How can a binder cover a nonpolar patch while satisfying the acidic and basic side chains around it? That is the problem posed by this largely helical site on an RNA polymerase sigma factor 70 region 4 type 2 domain-containing protein from Actinomycetota.

The target: MTPGTYDRALARLPEKYGRALTLNNAGVPTDEICRQLSIEPDALEALLEIARRKLRTLLCDRSATAE

The starting minibinder, 81 residues long: QLLMERRIPSPAEAERRLRATAADLRDALEEDQGEPPDMTTTTRENPDGSLDITVIFEQAGERYRLELINGHRIRLYVEDN

In silico complex, binder last:
């Protein structure tokens, strides 16, 4: 994955979503991510799944840009 | 589609975690769209005193359903239009 394509998709996500994905991908432990975002661990898991769903849509282009 | 599931042995802890998760999800969805999602909460008390709770978030043609089931299981679904 080229950094530019992935980074542009991340930038289109709301800040909390993009930060969660970035920290998780960098290997930051979930308890640290929770501290930085001020959210509960269950909510972080939910947030990450929602964020991954949104990112997949943006990377496909058709769903995110054509409409 | 099932996005998350957790089993929590303590009903009091499960309720706390469900409600905390709902609050955090509401905030995250609000950041997404710039306005709070439509949110509906239904609560039923089971015979043993534990709670079943369902929280529906509706936003931008998507519906998220967060459930506490039999006082022990938390599930999150997304339902597309």
């Amino acid at each position: 994955m080229t950094p530019g394509t992935y980074d542009r998709a991340l930038a289109r996500l709301p800040e909390k979503y993009g930060r969660a994905l970035t920290l998780n991908n960098a290997g930051v432990p979930t308890d640290e991510i929770c501290r930085q975002l001020s959210i509960e661990p269950d909510a972080l898991e939910a947030l990450l799944e929602i964020a991954r769903r949104k990112l997949r849509t943006l990377l496909c282009d058709r769903s995110a840009t054509a409409e | 589609q099932l996005l998350m599931e957790r089993r929590i042995p303590s009903p009091a802890e499960a309720e706390r975690r469900l409600r905390a998760t709902a609050a955090d999800l509401r905030d995250a969805l609000e950041e997404d769209q710039g306005e709070p999602p439509d949110m509906t909460t239904t609560t039923r008390e089971n015979p043993d005193g534990s709670l079943d709770i369902t929280v529906i978030f509706e936003q931008a043609g998507e519906r998220y359903r967060l459930e506490l089931i039999n006082g022990h299981r938390i599930r999150l679904y997304v339902e597309d239009n």

Every structure and every verdict on binding here is computed, not measured. Each design is compared with the template, the best design so far, which is initially the starting sequence. Target residues are marked "target"; all others are the binder's.

Problem. Imagine the template with D32E/N70D/D80P. Helix residue D32 meets target P14, Y17 and K54, D80 pairs with target R53, and N70 has no steady contact. How would affinity compare?

Solution. Predicted affinity is comparable, so the template stays. E32 adds a hydrogen bond to target Y17, perhaps offsetting the salt bridges to target R53 lost at positions 62 and 80.

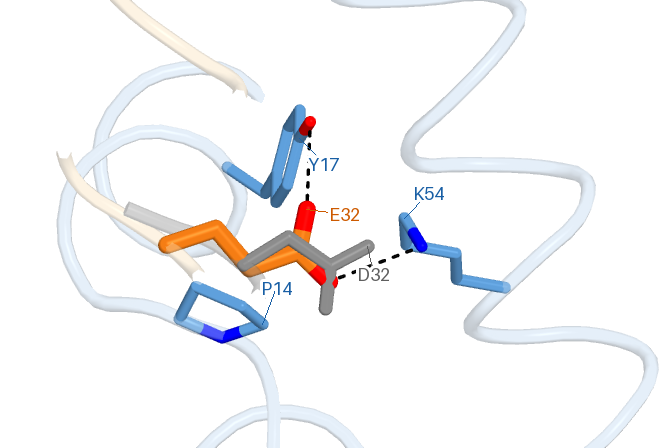
D32E beside target P14, Y17 and K54, with the old side chain gray, the new one orange and target residues blue. Throughout, dashed lines are the polar contacts of just the one model drawn; the text follows the consensus of the predictions, so the two can differ.

Problem. T21 rests on target A43, L29 grazes target Y17, and V78 lies against target R53. What does T21K/L29M/V78E do to the interaction?

Solution. It greatly loosens the predicted interaction and is dropped. No reliable pose emerges, though placing charges at two packing positions may be costly.

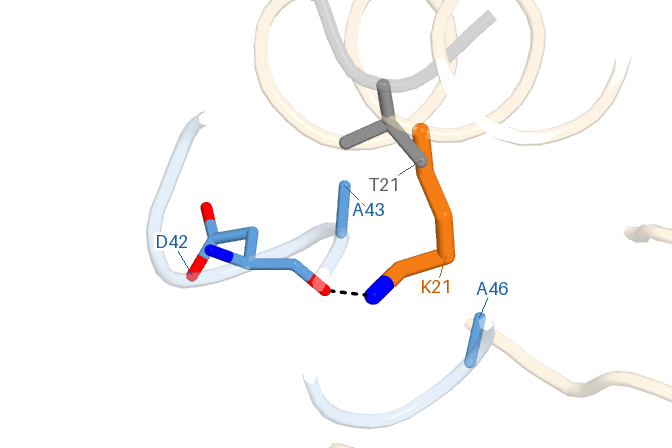
T21K beside target D42, A43 and A46.

Problem. D24 touches target I39 and A43 and hydrogen-bonds to the backbone of target E40. A28 meets target Y17, and D80 pairs with target R53. What is the effect of D24V/A28V/D80P?

Solution. Negative, by prediction, so the template stays. V28 reaches target L47, but the backbone hydrogen bond and D80's salt bridge go, which may outweigh the added packing.

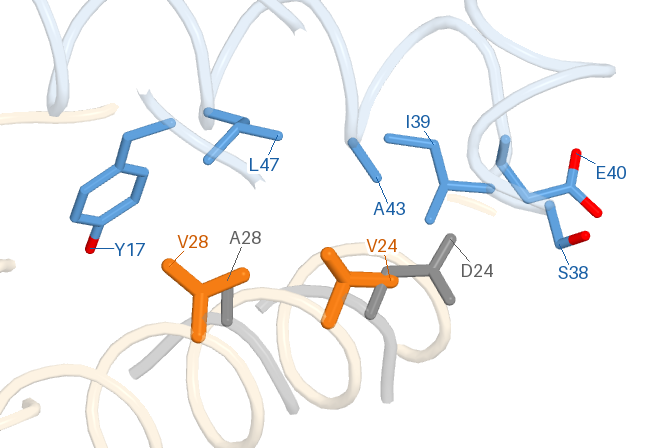
D24V/A28V beside target Y17, I39, E40, A43 and L47.

Problem. R7 and A12 lack steady contacts, L29 grazes target Y17, and D32 meets target P14, Y17 and K54. Is R7E/A12V/L29F/D32E affinity-enhancing, affinity-reducing or affinity-neutral?

Solution. Affinity-enhancing, as modelled, and this becomes the template. F29 settles against target I50, while the longer E32 hydrogen-bonds to target Y17 and keeps its salt bridge. Since D32E also appears in a neutral design, the ring's nonpolar contact is a plausible contributor, though nothing isolates it.

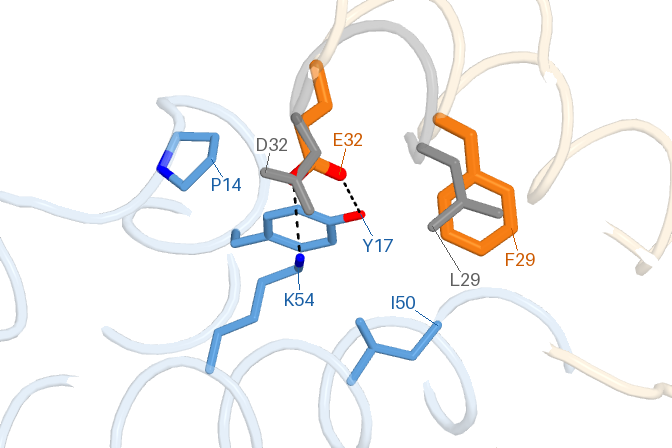
L29F/D32E beside target P14, Y17, I50 and K54.

Problem. On the strands, M4 covers target E45 and A46, and Y64 covers target I50. On the helix, A28 brushes target K16, Y17 and L47. What does M4N/A28F/Y64V do to affinity?

Solution. It leaves predicted affinity about the same, and the template stays. The pose shifts: N4 hydrogen-bonds to target D42, F28 meets target Y17 and L47, and V64 still reaches target I50. Salt bridges lost at R6, R17 and E62 may cancel the gains.

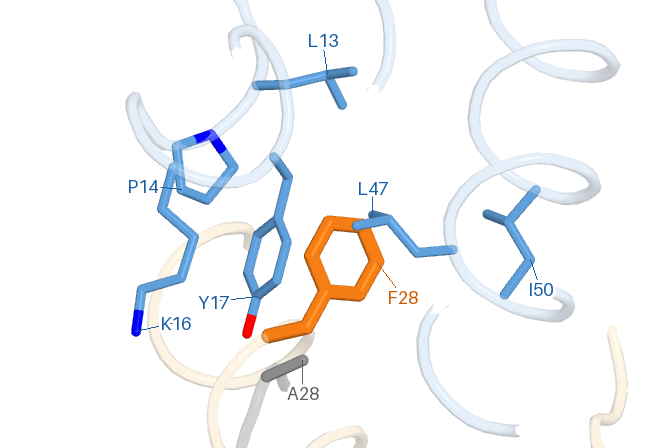
A28F beside target K16, Y17 and L47.

Problem. E7 has no steady contact, D24 meets target I39, E40 and A43, and F29 covers target I50. Should we expect E7R/D24V/F29L to improve the binder?

Solution. No, a decline is expected, and the design is dropped. L29 falls short of target I50, and valine cannot hydrogen-bond through its side chain to the backbone of target E40. Either loss could matter.

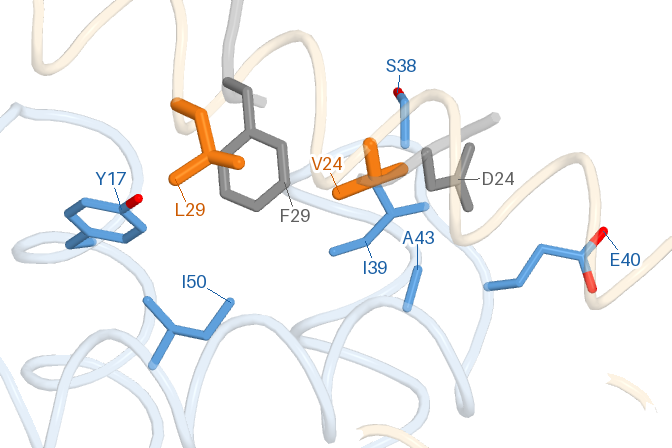
D24V/F29L beside target Y17, I39, E40, A43 and I50.

Problem. Picture the template with L3D/R17N/E31K. L3 brushes target E49, I50 and R53, R17 pairs with target D42, and E31 with target K16. How would affinity compare?

Solution. Predicted affinity is far lower, with no dependable pose, so the template stays. Charge is a likely cause: the substitutions remove salt-bridge partners and would put like charges near target E49 and K16.

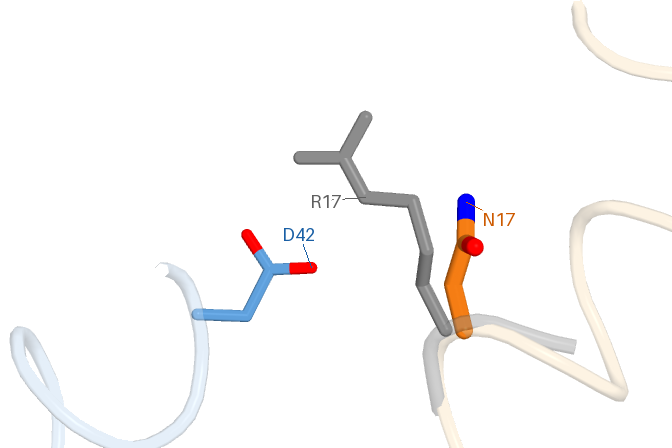
R17N beside target D42, laid onto the template's pose.

Problem. D24 meets target I39, E40 and A43, while loop residue A60 and strand residue I74 lack steady contacts. What does D24F/A60G/I74M do to the interaction?

Solution. It tightens the predicted interaction and gives a new template. F24 spreads across target K16, I39, A43 and L47, M74 reaches target D42, and Q59 gains a hydrogen bond to target K54. Unlike valine, the ring may bury enough nonpolar surface to repay the lost backbone hydrogen bond, though the substitutions share the credit.

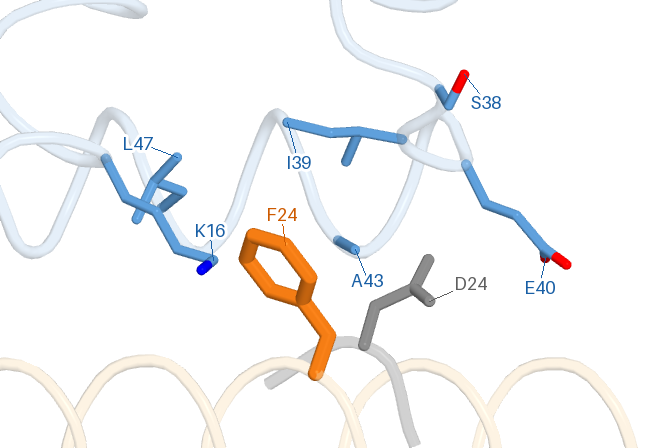
D24F beside target K16, I39, E40, A43 and L47.

Problem. R16 pairs with target E40, M74 touches target D42, and L76 covers target A46 and I50. How does R16K/M74R/L76T affect binding?

Solution. Negatively, as computed, so the template stays. The pose shifts, and none of the new side chains holds a contact. Lysine may lack arginine's reach, and threonine is probably too small and polar to replace leucine.

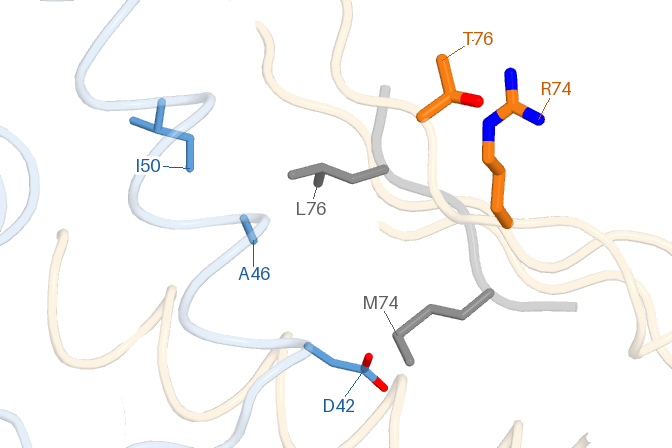
M74R/L76T beside target D42, A46 and I50.

Problem. Q1 and Q59 hydrogen-bond to target R53 and K54 respectively, L3 touches target E49, and E79 has no steady partner. Does Q1F/L3F/Q59I/E79K enhance, reduce or preserve affinity?

Solution. It reduces predicted affinity and is dropped. F3 extends over target E49, I50 and R53, but F1 and I59 lose contact, and K79 only skims target R53. The extra packing apparently cannot replace the glutamines' hydrogen bonds.

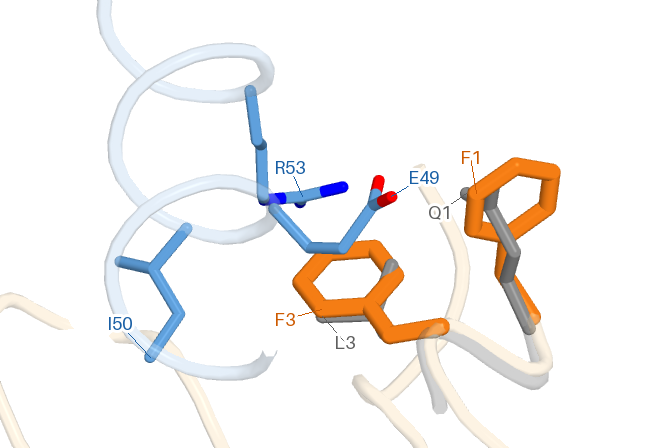
Q1F/L3F beside target E49, I50 and R53.

Problem. F24 covers target K16, I39, A43 and L47, and E32 meets target P14, Y17 and K54. Q59 also bonds to target K54, while E79 has no steady partner. What does F24Q/E32W/Q59S/E79Q do to affinity?

Solution. It lowers computed affinity, so the template stays. Q24 hydrogen-bonds to target Y17 and the backbone of target E40, and W32 reaches target I50. However, positions 32 and 59 lose their polar bonds to target K54, which, along with the missing F24 ring, may explain the decline.

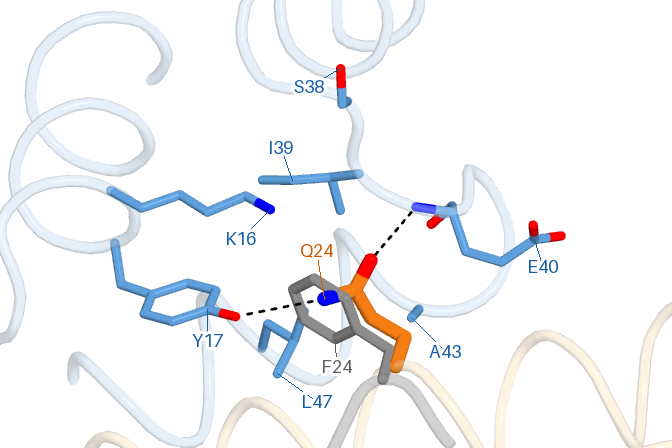
F24Q beside target K16, Y17, I39, E40, A43 and L47.

Problem. L3 touches target E49, R17 pairs with target D42, and Y64 covers target I50. Would we expect improvement from L3F/R17A/Y64R?

Solution. No, a steep decline is predicted, and the design is dropped. Without a trustworthy pose, the reasons are guesses: alanine cannot form the salt bridge, and R64 would bring charge to a nonpolar contact.

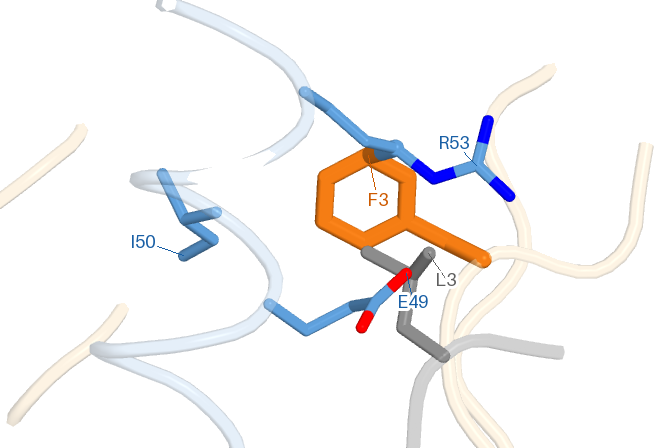
L3F beside target E49, I50 and R53.

Problem. Suppose the template carries F24H/F29L/E32D/D38R. F24 covers target K16, I39, A43 and L47, F29 covers target I50, E32 meets target P14, Y17 and K54, and D38 has no steady contact. How does affinity compare?

Solution. Modelled affinity is much lower, so the template stays. H24 keeps only target I39 and A43, L29 leaves target I50, and D32 retains the salt bridge but not the hydrogen bond to target Y17. These losses along the helix probably add up.

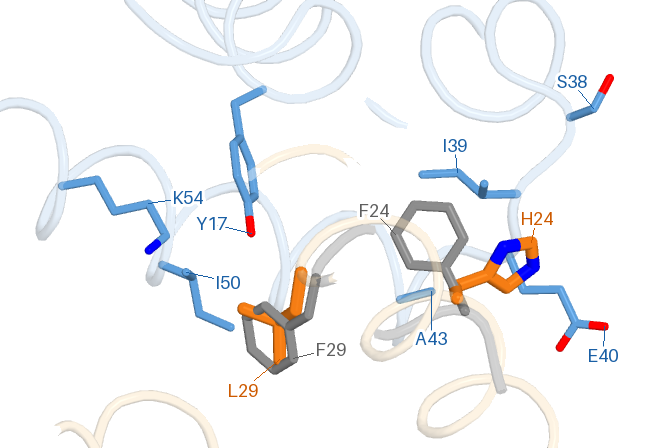
F24H/F29L beside target Y17, I39, A43, I50 and K54.

Problem. E62 pairs with target R53, while the binder's E45 and D80 have no steady contact in this template. What does E45R/E62L/D80P do to the interaction?

Solution. It tightens the modelled interaction, and this design becomes the template. L62 merely brushes target R53, and R45 and P80 hold no contact, so the contacts do not explain the gain.

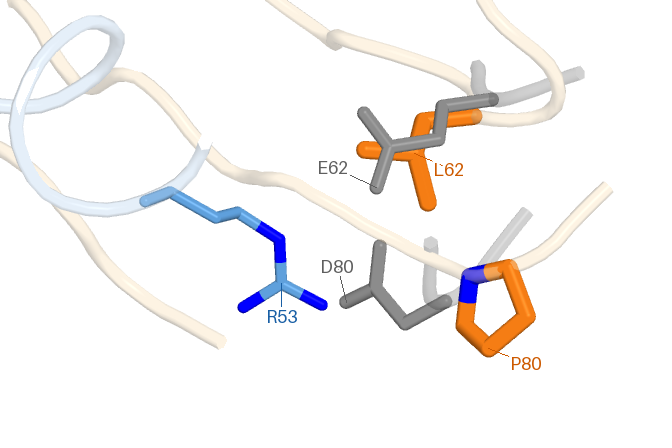
E62L/D80P beside target R53.

Problem. S10 and L18 lack steady contacts, while F24 covers target K16, I39, A43 and L47. What is the effect of S10D/L18V/F24T?

Solution. Negative, by prediction, and the design is dropped. T24 keeps target I39, A43 and L47, but both it and A28 lose target K16. The small side chain probably buries less surface than the ring.

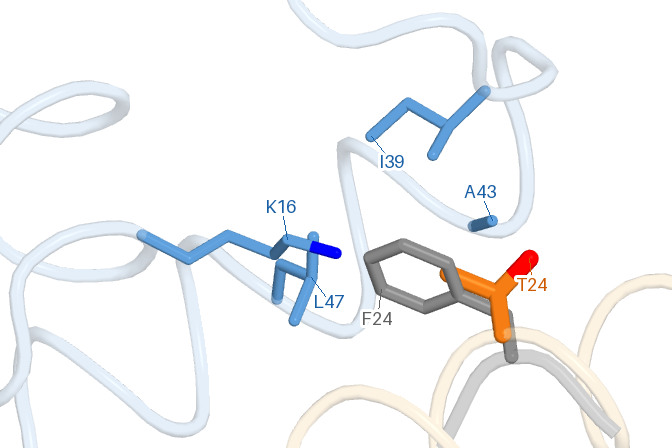
F24T beside target K16, I39, A43 and L47.

Problem. L3 touches target E49, R17 pairs with target D42, F29 covers target I50, and L62 brushes target R53. Is L3I/R17H/F29Y/L62R affinity-enhancing, affinity-reducing or affinity-neutral?

Solution. Strongly affinity-reducing, as computed, with no credible pose, so the template stays. Every design that replaces R17 fares this way, suggesting that its salt bridge matters, although it is never changed alone.

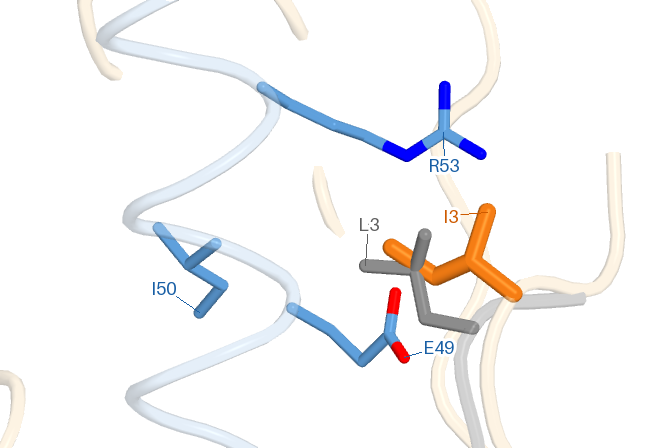
L3I beside target E49, I50 and R53.

The best design combines R7E/A12V/L29F/D32E, D24F/A60G/I74M and E45R/E62L/D80P, and is predicted to bind far better than the start.

Its sequence: QLLMEREIPSPVEAERRLRATAAFLRDAFEEEQGEPPDMTTTTRRNPDGSLDITVIFEQGGLRYRLELINGHRMRLYVEPN

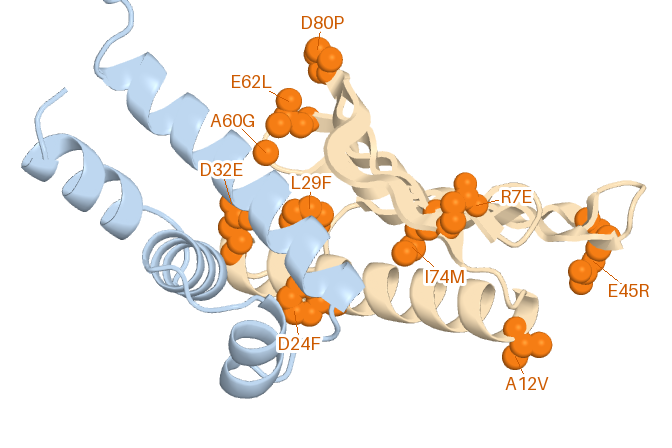
The final complex, with the target pale blue, the binder pale orange and side chains that differ from the start as orange spheres.

The predictions favor broad nonpolar cover at the center of this site: phenylalanine at 24 over target K16, I39, A43 and L47, phenylalanine at 29 on target I50, and leucines at 25 and 76 over target A46 and I50. Around that center, they favor complementary polar groups. R6, R16 and R17 face the acidic edge formed by target E40, D42 and E45. E31 pairs with target K16, E32 engages target Y17 and K54, and Q1 and Q59 hydrogen-bond to target R53 and K54.

Because substitutions always come in groups, each single preference is an inference. With that caution, the predictions argue against replacing R17, putting small or polar side chains at 24, returning to leucine at 29, adding charge at packing positions such as 64 and 78, and trading polar bonds at the rim for bulk.